User: The target is a DNA-binding response regulator from Gammaproteobacteria, possibly a single domain of it: MTSAVAAPRILVVDDHRKIRDPLAVYLRRHEFEVRTAEDAAGMWQLLRQQAFDVIVLDVMLPDGDGFELCSRLHRREKIPVILLTARDTCADRVRGLDIGADDYVTKPFEPRELVGYVGAALA
The starting antibody Fv is: VH: QVQLQQSGPEVVKPGASVKMSCKASGYTFADYYLHWVRQKPGQGLDWIGYIYAAIGKIDYDEKFKGKATLTSDTSTSTAYMELSSLRSEDTAVYYCARTGDISTDNFAFVYWGQGTLVTVSS VL: DIVMTQSPDSLAVSLGERVTMNCKSSQSVLYRSSKLNLLAWYQQKPGQSPKLLIYWASTRQSGVPDRFSGSGSGTDFTLTISSVQAEDVAVYYCQQSLGRDTFGGGTKLEIK

Modelled complex:
């Protein structure tokens, strides 16, 4: 047994502070290392600075479309991507665009559910 | 059950400071935004600011910057607001309120304290 | 800051009447990521703390009677009381929470 097992590294990208900050706190309490970005530019900057094991990505960002970003991430990186999307967003758009998302979670959601999706993505 | 219990009324002179409390129970204090709202006699509701204790984040409406100071003590599940340089127009009821939780995207103020009356009289 | 404007300032109605009051925001309060309007309605009876009635513009808080309903989207919102009862005498406030929280000026409801 080793106490040095590295925590999975999660990047949360969401432009709304009332969602982004509490979600990061919740994930950290479930033994994840979490970094946050409020826009696509911040996301790319962090990806250049360090490695991540899962990206949680809001579809609606001020400087980018999360569906397009997910597609770009799929082509460049092998990092699993979980999309956060509105309930009435067409799920067929995700599948039809071959975006490469590992899953998507509709808002509003339970934070405990997201922990499950992250865990599945890490497997 | 979520409860917010506020400190008792205060009568103070102009120029003084007052520090009031809002003790939370029934939930994990640090995990939720706690807001403060002013209501002058016969008037509407004015948002003052919030504290999010989990990461020490605080925000104020511009007109309360320099007037109000928000703090908290997570070990006692208590939020505090200090009002400085009190004037007669600061006479009001001051409420604390908690939002719903992230799982519902409910940022409305679901739980309210009973209010603390501050009276500034010469 | 997003400015919230309520109308009318006050109204007086007879018991059982339908009441409608309005709230306008200076900009959209739609949270695009969830497609939810972050608009709430509160009731404040004399001498009491405000009580949440409606959130997400149209969702009734638990324990709130069916006669209360909210509608609208974007910048224009309405609270309706389908059949006013004596206990509905209060001031009603709208609030947006997309940005820094702001309240409307209130609508006072009285019984003739």
């Amino acid at each position: 047994m080793t106490s040095a097992v590295a925590a999975p590294r999660i990047l949360v990208v969401d432009d709304h502070r009332k969602i982004r900050d509490p979600l990061a706190v919740y994930l950290r309490r479930h033994e994840f290392e979490v970094r946050t970005a409020e826009d696509a530019a911040g996301m790319w900057q962090l990806l250049r600075q360090q490695a991540f094991d899962v990206i949680v990505l809001d579809v609606m960002l001020p400087d980018g479309d999360g569906f397009e970003l997910c597609s770009r991430l799929h082509r460049r990186e092998k990092i699993p991507v979980i999309l956060l999307t509105a309930r009435d967003t067409c799920a067929d758009r995700v599948r039809g665009l071959d975006i490469g998302a590992d899953d998507y979670v509709t808002k509003p959601f339970e934070p405990r559910e997201l922990v499950g999706y992250v865990g599945a993505a890490l497997a | 059950q979520v409860q917010l219990q506020q400190s008792g009324p205060e009568v103070v002179k102009p120029g003084a400071s007052v520090k009031m409390s809002c003790k939370a129970s029934g939930y994990t204090f640090a995990d939720y935004y706690l807001h403060w709202v002013r209501q002058k006699p016969g008037q509407g509701l004015d948002w003052i600011g919030y504290i999010y204790a989990a990461i020490g984040k605080i925000d104020y409406d511009e007109k309360f910057k320099g007037k109000a100071t928000l703090t908290s003590d997570t070990s006692t599940s208590t939020a505090y607001m200090e009002l400085s340089s009190l004037r007669s127009e600061d006479t009001a009821v001051y409420y604390c309120a908690r939002t719903g939780d992230i799982s519902t995207d409910n940022f409305a103020f679901v739980y309210w304290g009973q209010g603390t009356l501050v009276t500034v009289s010469s | 800051d997003i400015v919230m404007t309520q109308s009318p300032d006050s109204l007086a109605v007879s018991l059982g009447e339908r009441v409608t009051m309005n709230c306008k925001s200076s900009q959209s309060v739609l949270y695009r990521s969830s497609k939810l309007n972050l608009l709430a309605w509160y009731q404040q009876k004399p001498g009491q703390s405000p009580k949440l009635l409606i959130y997400w513009a149209s969702t009734r808080q638990s324990g709130v009677p069916d006669r209360f309903s909210g509608s609208g989207s974007g910048t224009d919102f309405t609270l309706t009381i389908s059949s006013v009862q004596a206990e509905d005498v209060a001031v009603y406030y709208c609030q947006q929470s997309l940005g820094r929280d702001t309240f409307g000026g209130g609508t006072k409801l009285e019984i003739k």
Where do they meet?

Expert: The Fv covers a helix carrying R17, K18, D21 and V25, and a neighbouring patch including H16, D58, M60 and K107 to P111. Numbering is sequential along each chain; binder residues are marked VH or VL, and unmarked ones are the target's. All structures and outcomes here are computed, with no lab measurement behind them.

User: The first step is VH S103D, in CDR-H3, where serine grazes P108 to P111. Does it make a better binder?

Expert: No, a far worse one is predicted, with no reliable pose. The new carboxylate may be repelled by E110.

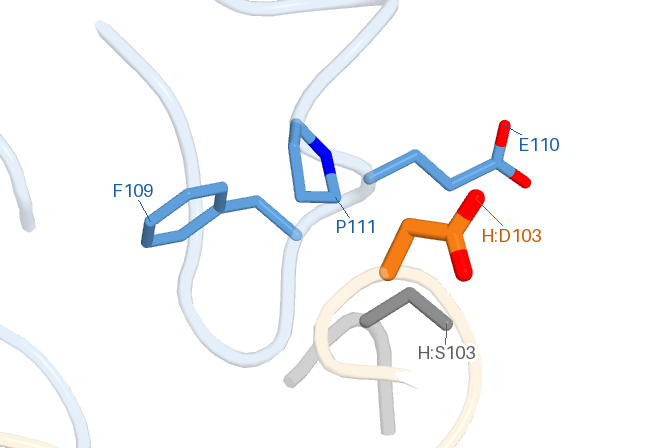
VH S103D near F109, E110 and P111, with the old side chain gray, the new one orange and target residues blue. Here and below, any dashes link polar atoms that lie close in one sampled model; some don't hold up in repeat predictions, and the text doesn't count them.

User: VL S33, in CDR-L1, hydrogen-bonds to D58. Is VL S33N worse than the incumbent, still the starting design?

Expert: Yes, it is predicted to bind worse. Its placement is uncertain, but asparagine may be bulky for this spot.

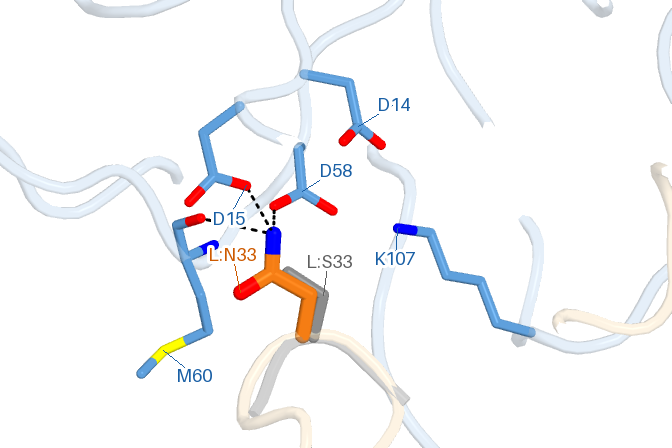
VL S33N near D14, D15, D58, M60 and K107.

User: VH T104 brushes P108, while VL Y31 hydrogen-bonds to D14 and rests on H16 and I19. How would affinity compare with VH T104W/VL Y31N?

Expert: Lower, by prediction, with no dependable pose. Either the added bulk or the lost tyrosine could be responsible.

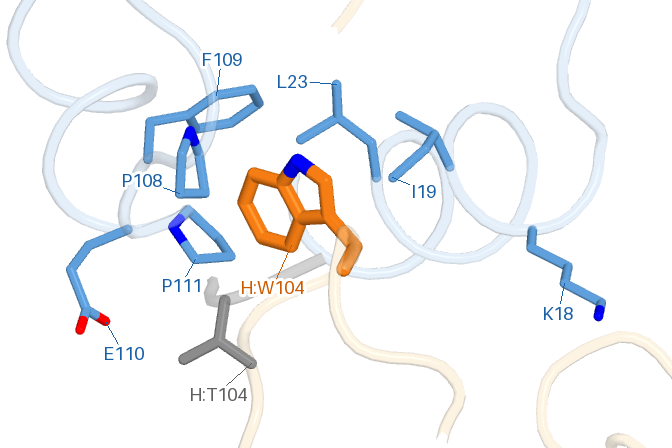
VH T104W, overlaid on the earlier pose, near I19 and P108 to P111.

User: VL S33 bonds to D58, and the backbone of VL L98 to H16. Does VL S33T/L98D tend to improve or spoil binding?

Expert: It spoils predicted binding badly, leaving the pose unresolved. Threonine's branch might crowd D58, or the new charge might be unwelcome; the pair cannot be separated.

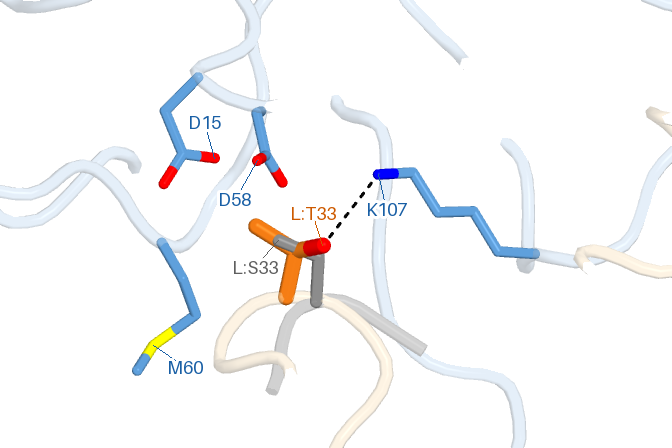
VL S33T near D15, D58, M60 and K107.

User: VH D105 lies against P108. Would binding be better or worse after VH D105S?

Expert: Worse, the prediction says. No trustworthy pose emerges, and that contact alone does not explain the loss.

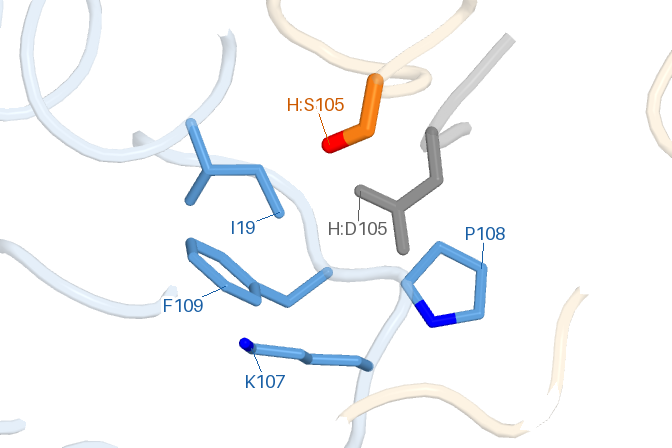
VH D105S near I19, K107, P108 and F109.

User: VH T104 skims P108, and VH F107 sits against H16, K18 and I19. Does VH T104F/F107D make a better binder?

Expert: No, a worse one is expected, without a settled pose. Putting a charge against I19 is plausibly costly, though the added ring may also contribute.

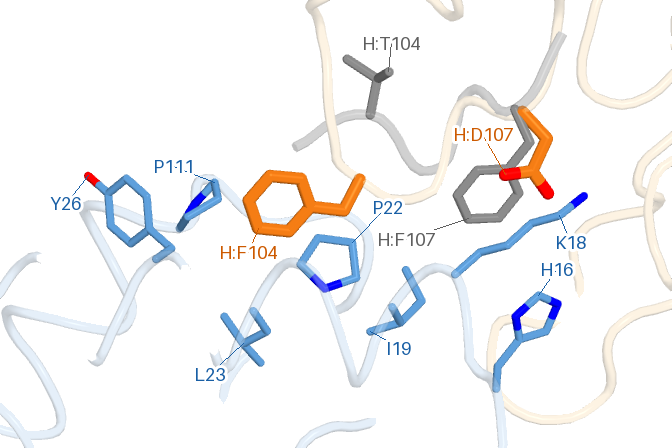
VH T104F/F107D, overlaid on the earlier pose, near H16, K18, I19 and P111.

User: VL S34 contacts K107, and VL G99 just reaches R17 and K18. Is VL S34K/G99R worse than the incumbent?

Expert: Yes, far worse in the prediction, and it finds no convincing pose. Both mutations bring long, positive side chains toward positive target residues, suggesting repulsion or crowding.

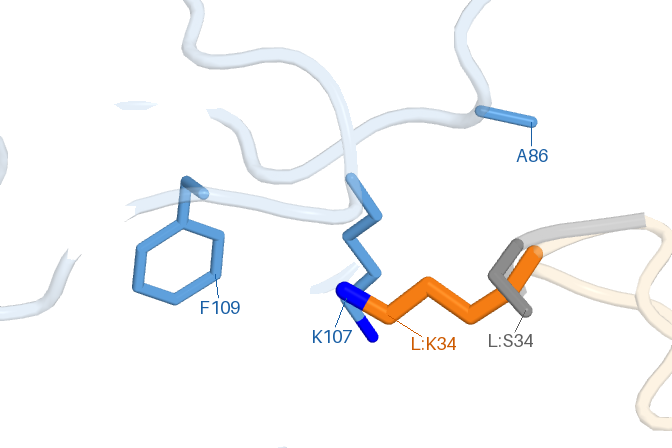
VL S34K, overlaid on the earlier pose, near A86, K107 and F109.

User: VH I55 touches D21, while VH T99 has no lasting target contact. How would affinity compare with VH I55L/T99D?

Expert: Predicted affinity is higher, making this the incumbent. VH L55 reaches V25 as well as D21, and VH D99 forms a salt bridge with K18. VH Y33 and VH Y50 settle against R17, and VH Y33 bonds to D21, though VL S97 loses its backbone bond to K18. Charge pairing and hydrophobic contact may both help.

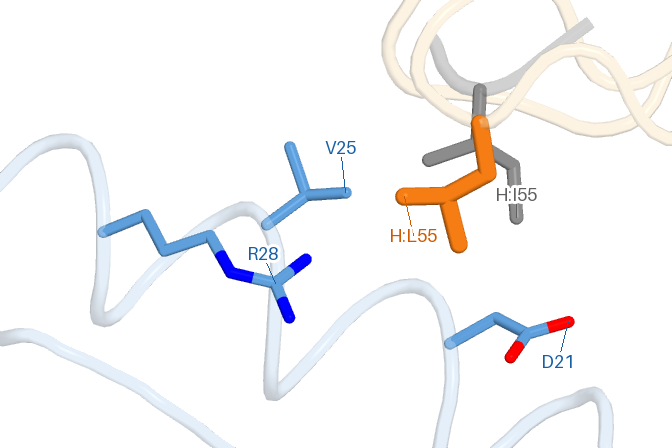
VH I55L near D21, V25 and R28.

User: VL S34 rests on K107, and VL L38 lightly meets H16. Does VL S34A/L38D improve or spoil binding?

Expert: It spoils it, by prediction. VL A34 keeps the K107 contact and VL D38 hydrogen-bonds to H16, but the VH D99 bridge to K18 and a VL S97 backbone bond to H16 disappear. The new bond seems to cost more than it brings.

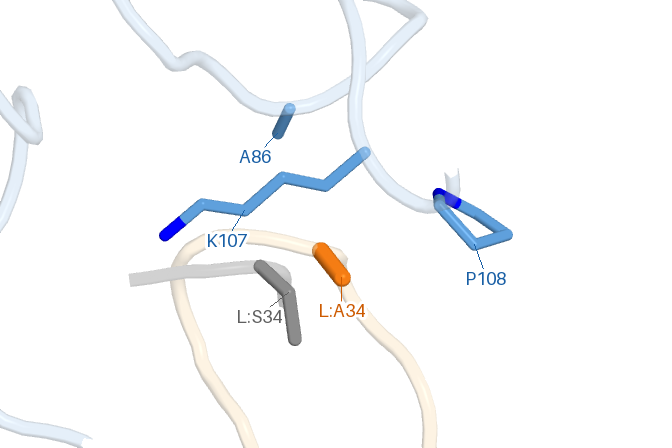
VL S34A near A86, K107 and P108.

User: VH I102 nestles against I19 and F109. Better or worse after VH I102W?

Expert: Neither; predicted binding is similar, so the incumbent stays. Tryptophan spreads over P22, L23, Y26, F109 and P111, and VH S103 shifts from E110 to F109 and P111. Both VH 102 and VL Y31 lose touch with I19, which may offset the gains.

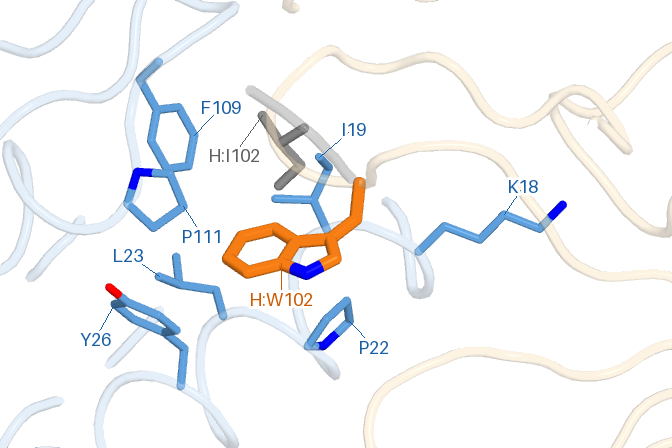
VH I102W near I19, P22, L23, Y26, F109 and P111.

User: In the incumbent, VL S33 hydrogen-bonds to D58 and the M60 backbone. Does VL S33V make a better binder?

Expert: No, the predicted binder is far worse and cannot be placed reliably. Valine has no hydroxyl for those bonds and, like threonine, adds a branch that may not fit.

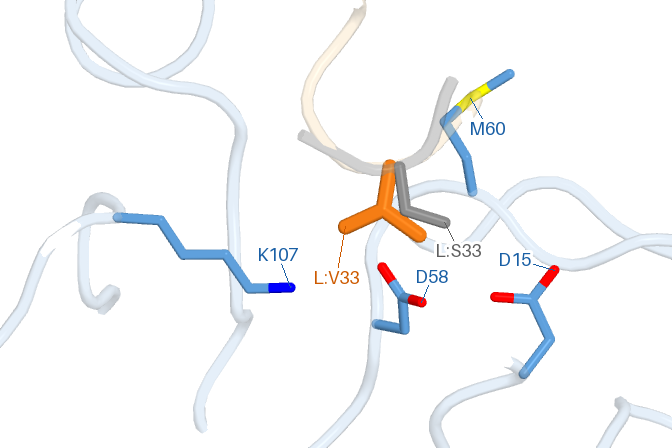
VL S33V near D15, D58, M60 and K107.

User: VH F107 contacts H16, K18 and I19, with a backbone bond to K18; VL Q61 makes no consistent contact. Is VH F107M/VL Q61A worse than the incumbent?

Expert: No, it is predicted to bind better and takes over. Methionine covers the same residues without that backbone bond, while VH N106 now bonds to the K18 backbone and VH D31 reaches V25. VH Y33 loses a bond to the R17 backbone, and VL Y31 its I19 contact. A flexible side chain may let the loop settle, but VL A61, still off the target, could act indirectly.

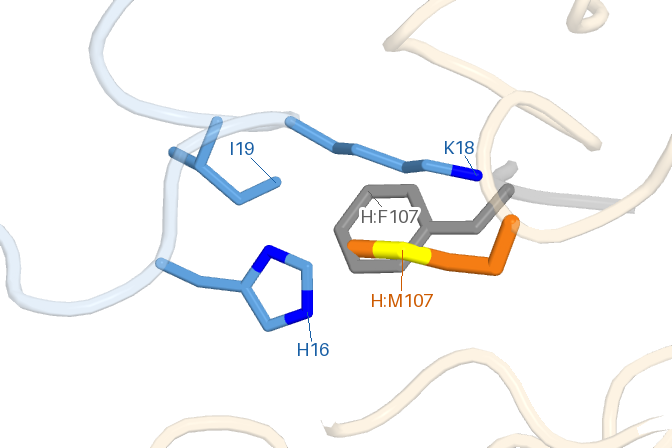
VH F107M near H16, K18 and I19.

User: VH Y52 lies over D21 and V25, and VH D99 pairs with K18. How would affinity compare with VH Y52Q/D99T?

Expert: Much lower affinity is predicted, with no clear pose. Both an aromatic surface and a salt bridge are removed, and either could matter.

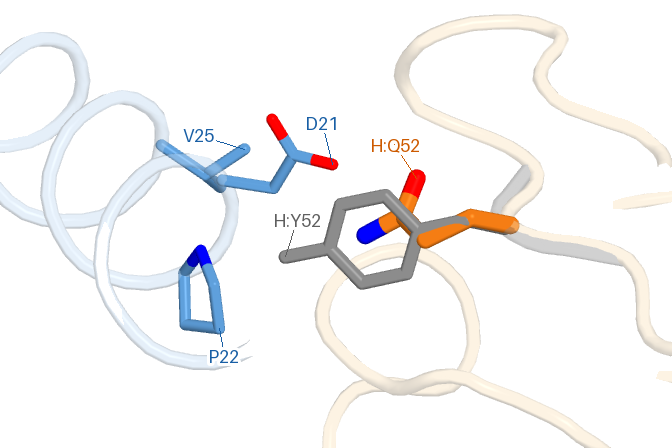
VH Y52Q, overlaid on the earlier pose, near D21, P22 and V25.

User: VH Y50, in CDR-H2, leans on R17. Does VH Y50Q improve or spoil binding?

Expert: It improves predicted binding and becomes the incumbent. Glutamine keeps the contact and adds a hydrogen bond to R17, although VH Y33 leaves K18. Its flexible amide probably meets the arginine more easily than a rigid ring does.

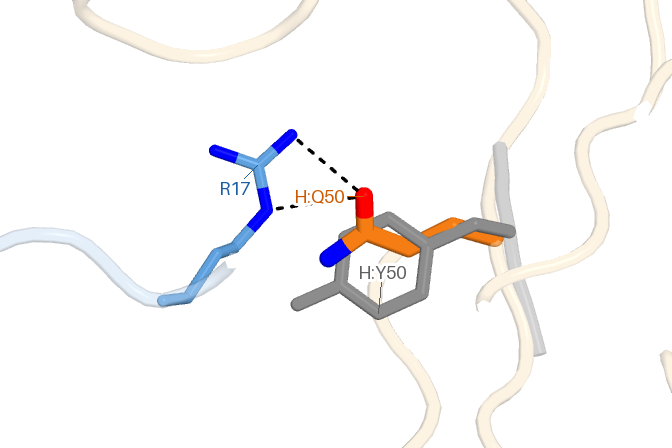
VH Y50Q beside R17.

User: VL S33 now bonds to D58, touches M60 and pairs backbones with A86. Better or worse after VL S33N in this background?

Expert: Worse again, according to the prediction. Asparagine retains those interactions, presses on D58 and adds a bond to the M60 backbone, yet VH S103 loses its bond to E110. The larger side chain may nudge the Fv out of position.

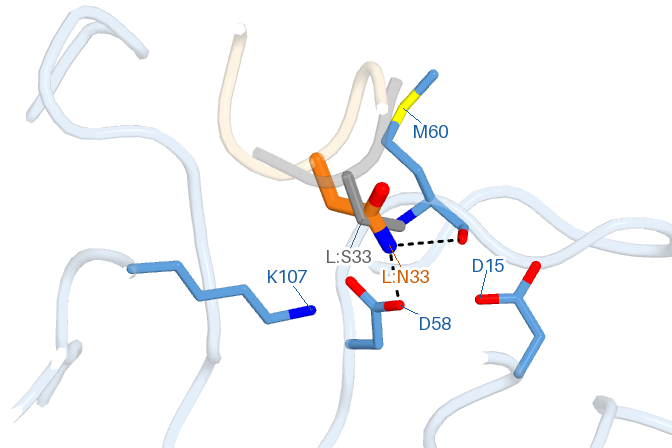
VL S33N near D15, D58, M60 and K107.

User: VL R100, in CDR-L3, hardly reaches R17. Does VL R100W make a better binder?

Expert: No, predicted binding is about the same, and the mutation is not kept. Tryptophan lies against R17, but that contact apparently adds little.

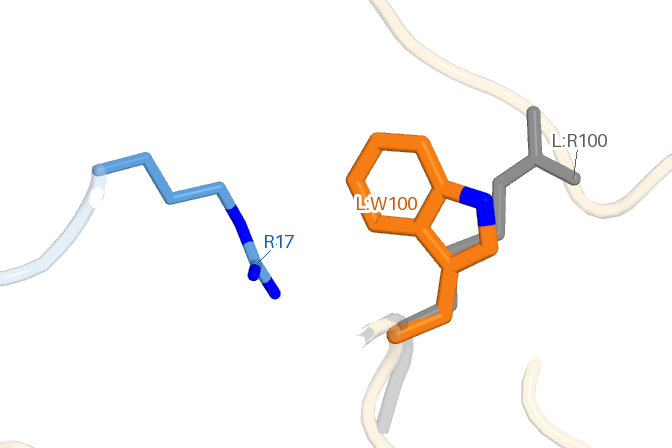
VL R100W beside R17.

User: Which design is best overall?

Expert: The incumbent carrying VH Y50Q/I55L/T99D/F107M and VL Q61A, which has a confidently modelled interface and is predicted to bind far better than the start: VH: QVQLQQSGPEVVKPGASVKMSCKASGYTFADYYLHWVRQKPGQGLDWIGQIYAALGKIDYDEKFKGKATLTSDTSTSTAYMELSSLRSEDTAVYYCARDGDISTDNMAFVYWGQGTLVTVSS VL: DIVMTQSPDSLAVSLGERVTMNCKSSQSVLYRSSKLNLLAWYQQKPGQSPKLLIYWASTRASGVPDRFSGSGSGTDFTLTISSVQAEDVAVYYCQQSLGRDTFGGGTKLEIK

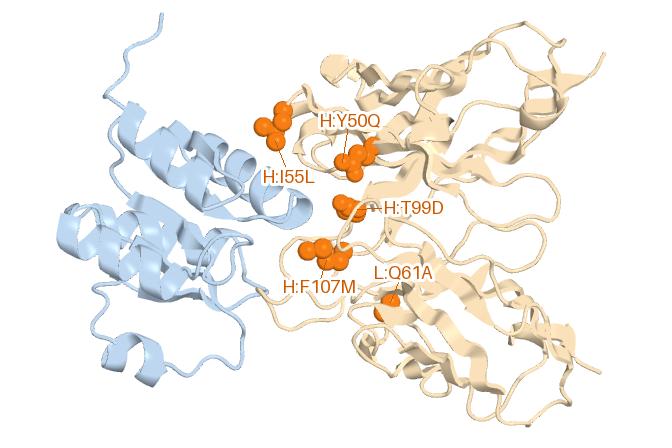
The final complex, with the target pale blue, the binder pale orange and side chains that differ from the start as orange spheres.

User: What does this target want from a binder?

Expert: The predictions favor acidic and polar partners for R17 and K18: VH D99, VL D101 and the amide of VH Q50. Further along the helix, VH Y52 and VH L55 cover D21 and V25, VH K57 pairs with D21, and VH D31 with R29. Hydrophobic side chains at VH 102 and VH 107 suit the I19 region. In CDR-L1, VL Y31 bonds to D14, D15 and K107, VL K35 pairs with D88, and VL 33 does best as a small serine beside D58. Of the retained mutations, only VH Y50Q is tested alone.

The predictions argue against enlarging VL S33, putting an acid at VH 103 near E110, or trading VH D105 for serine. With less certainty, since the mutations come paired, they also discourage positive charges facing R17, K18 and K107. Extra tryptophan surface at VH 102 or VL 100 brings no expected gain.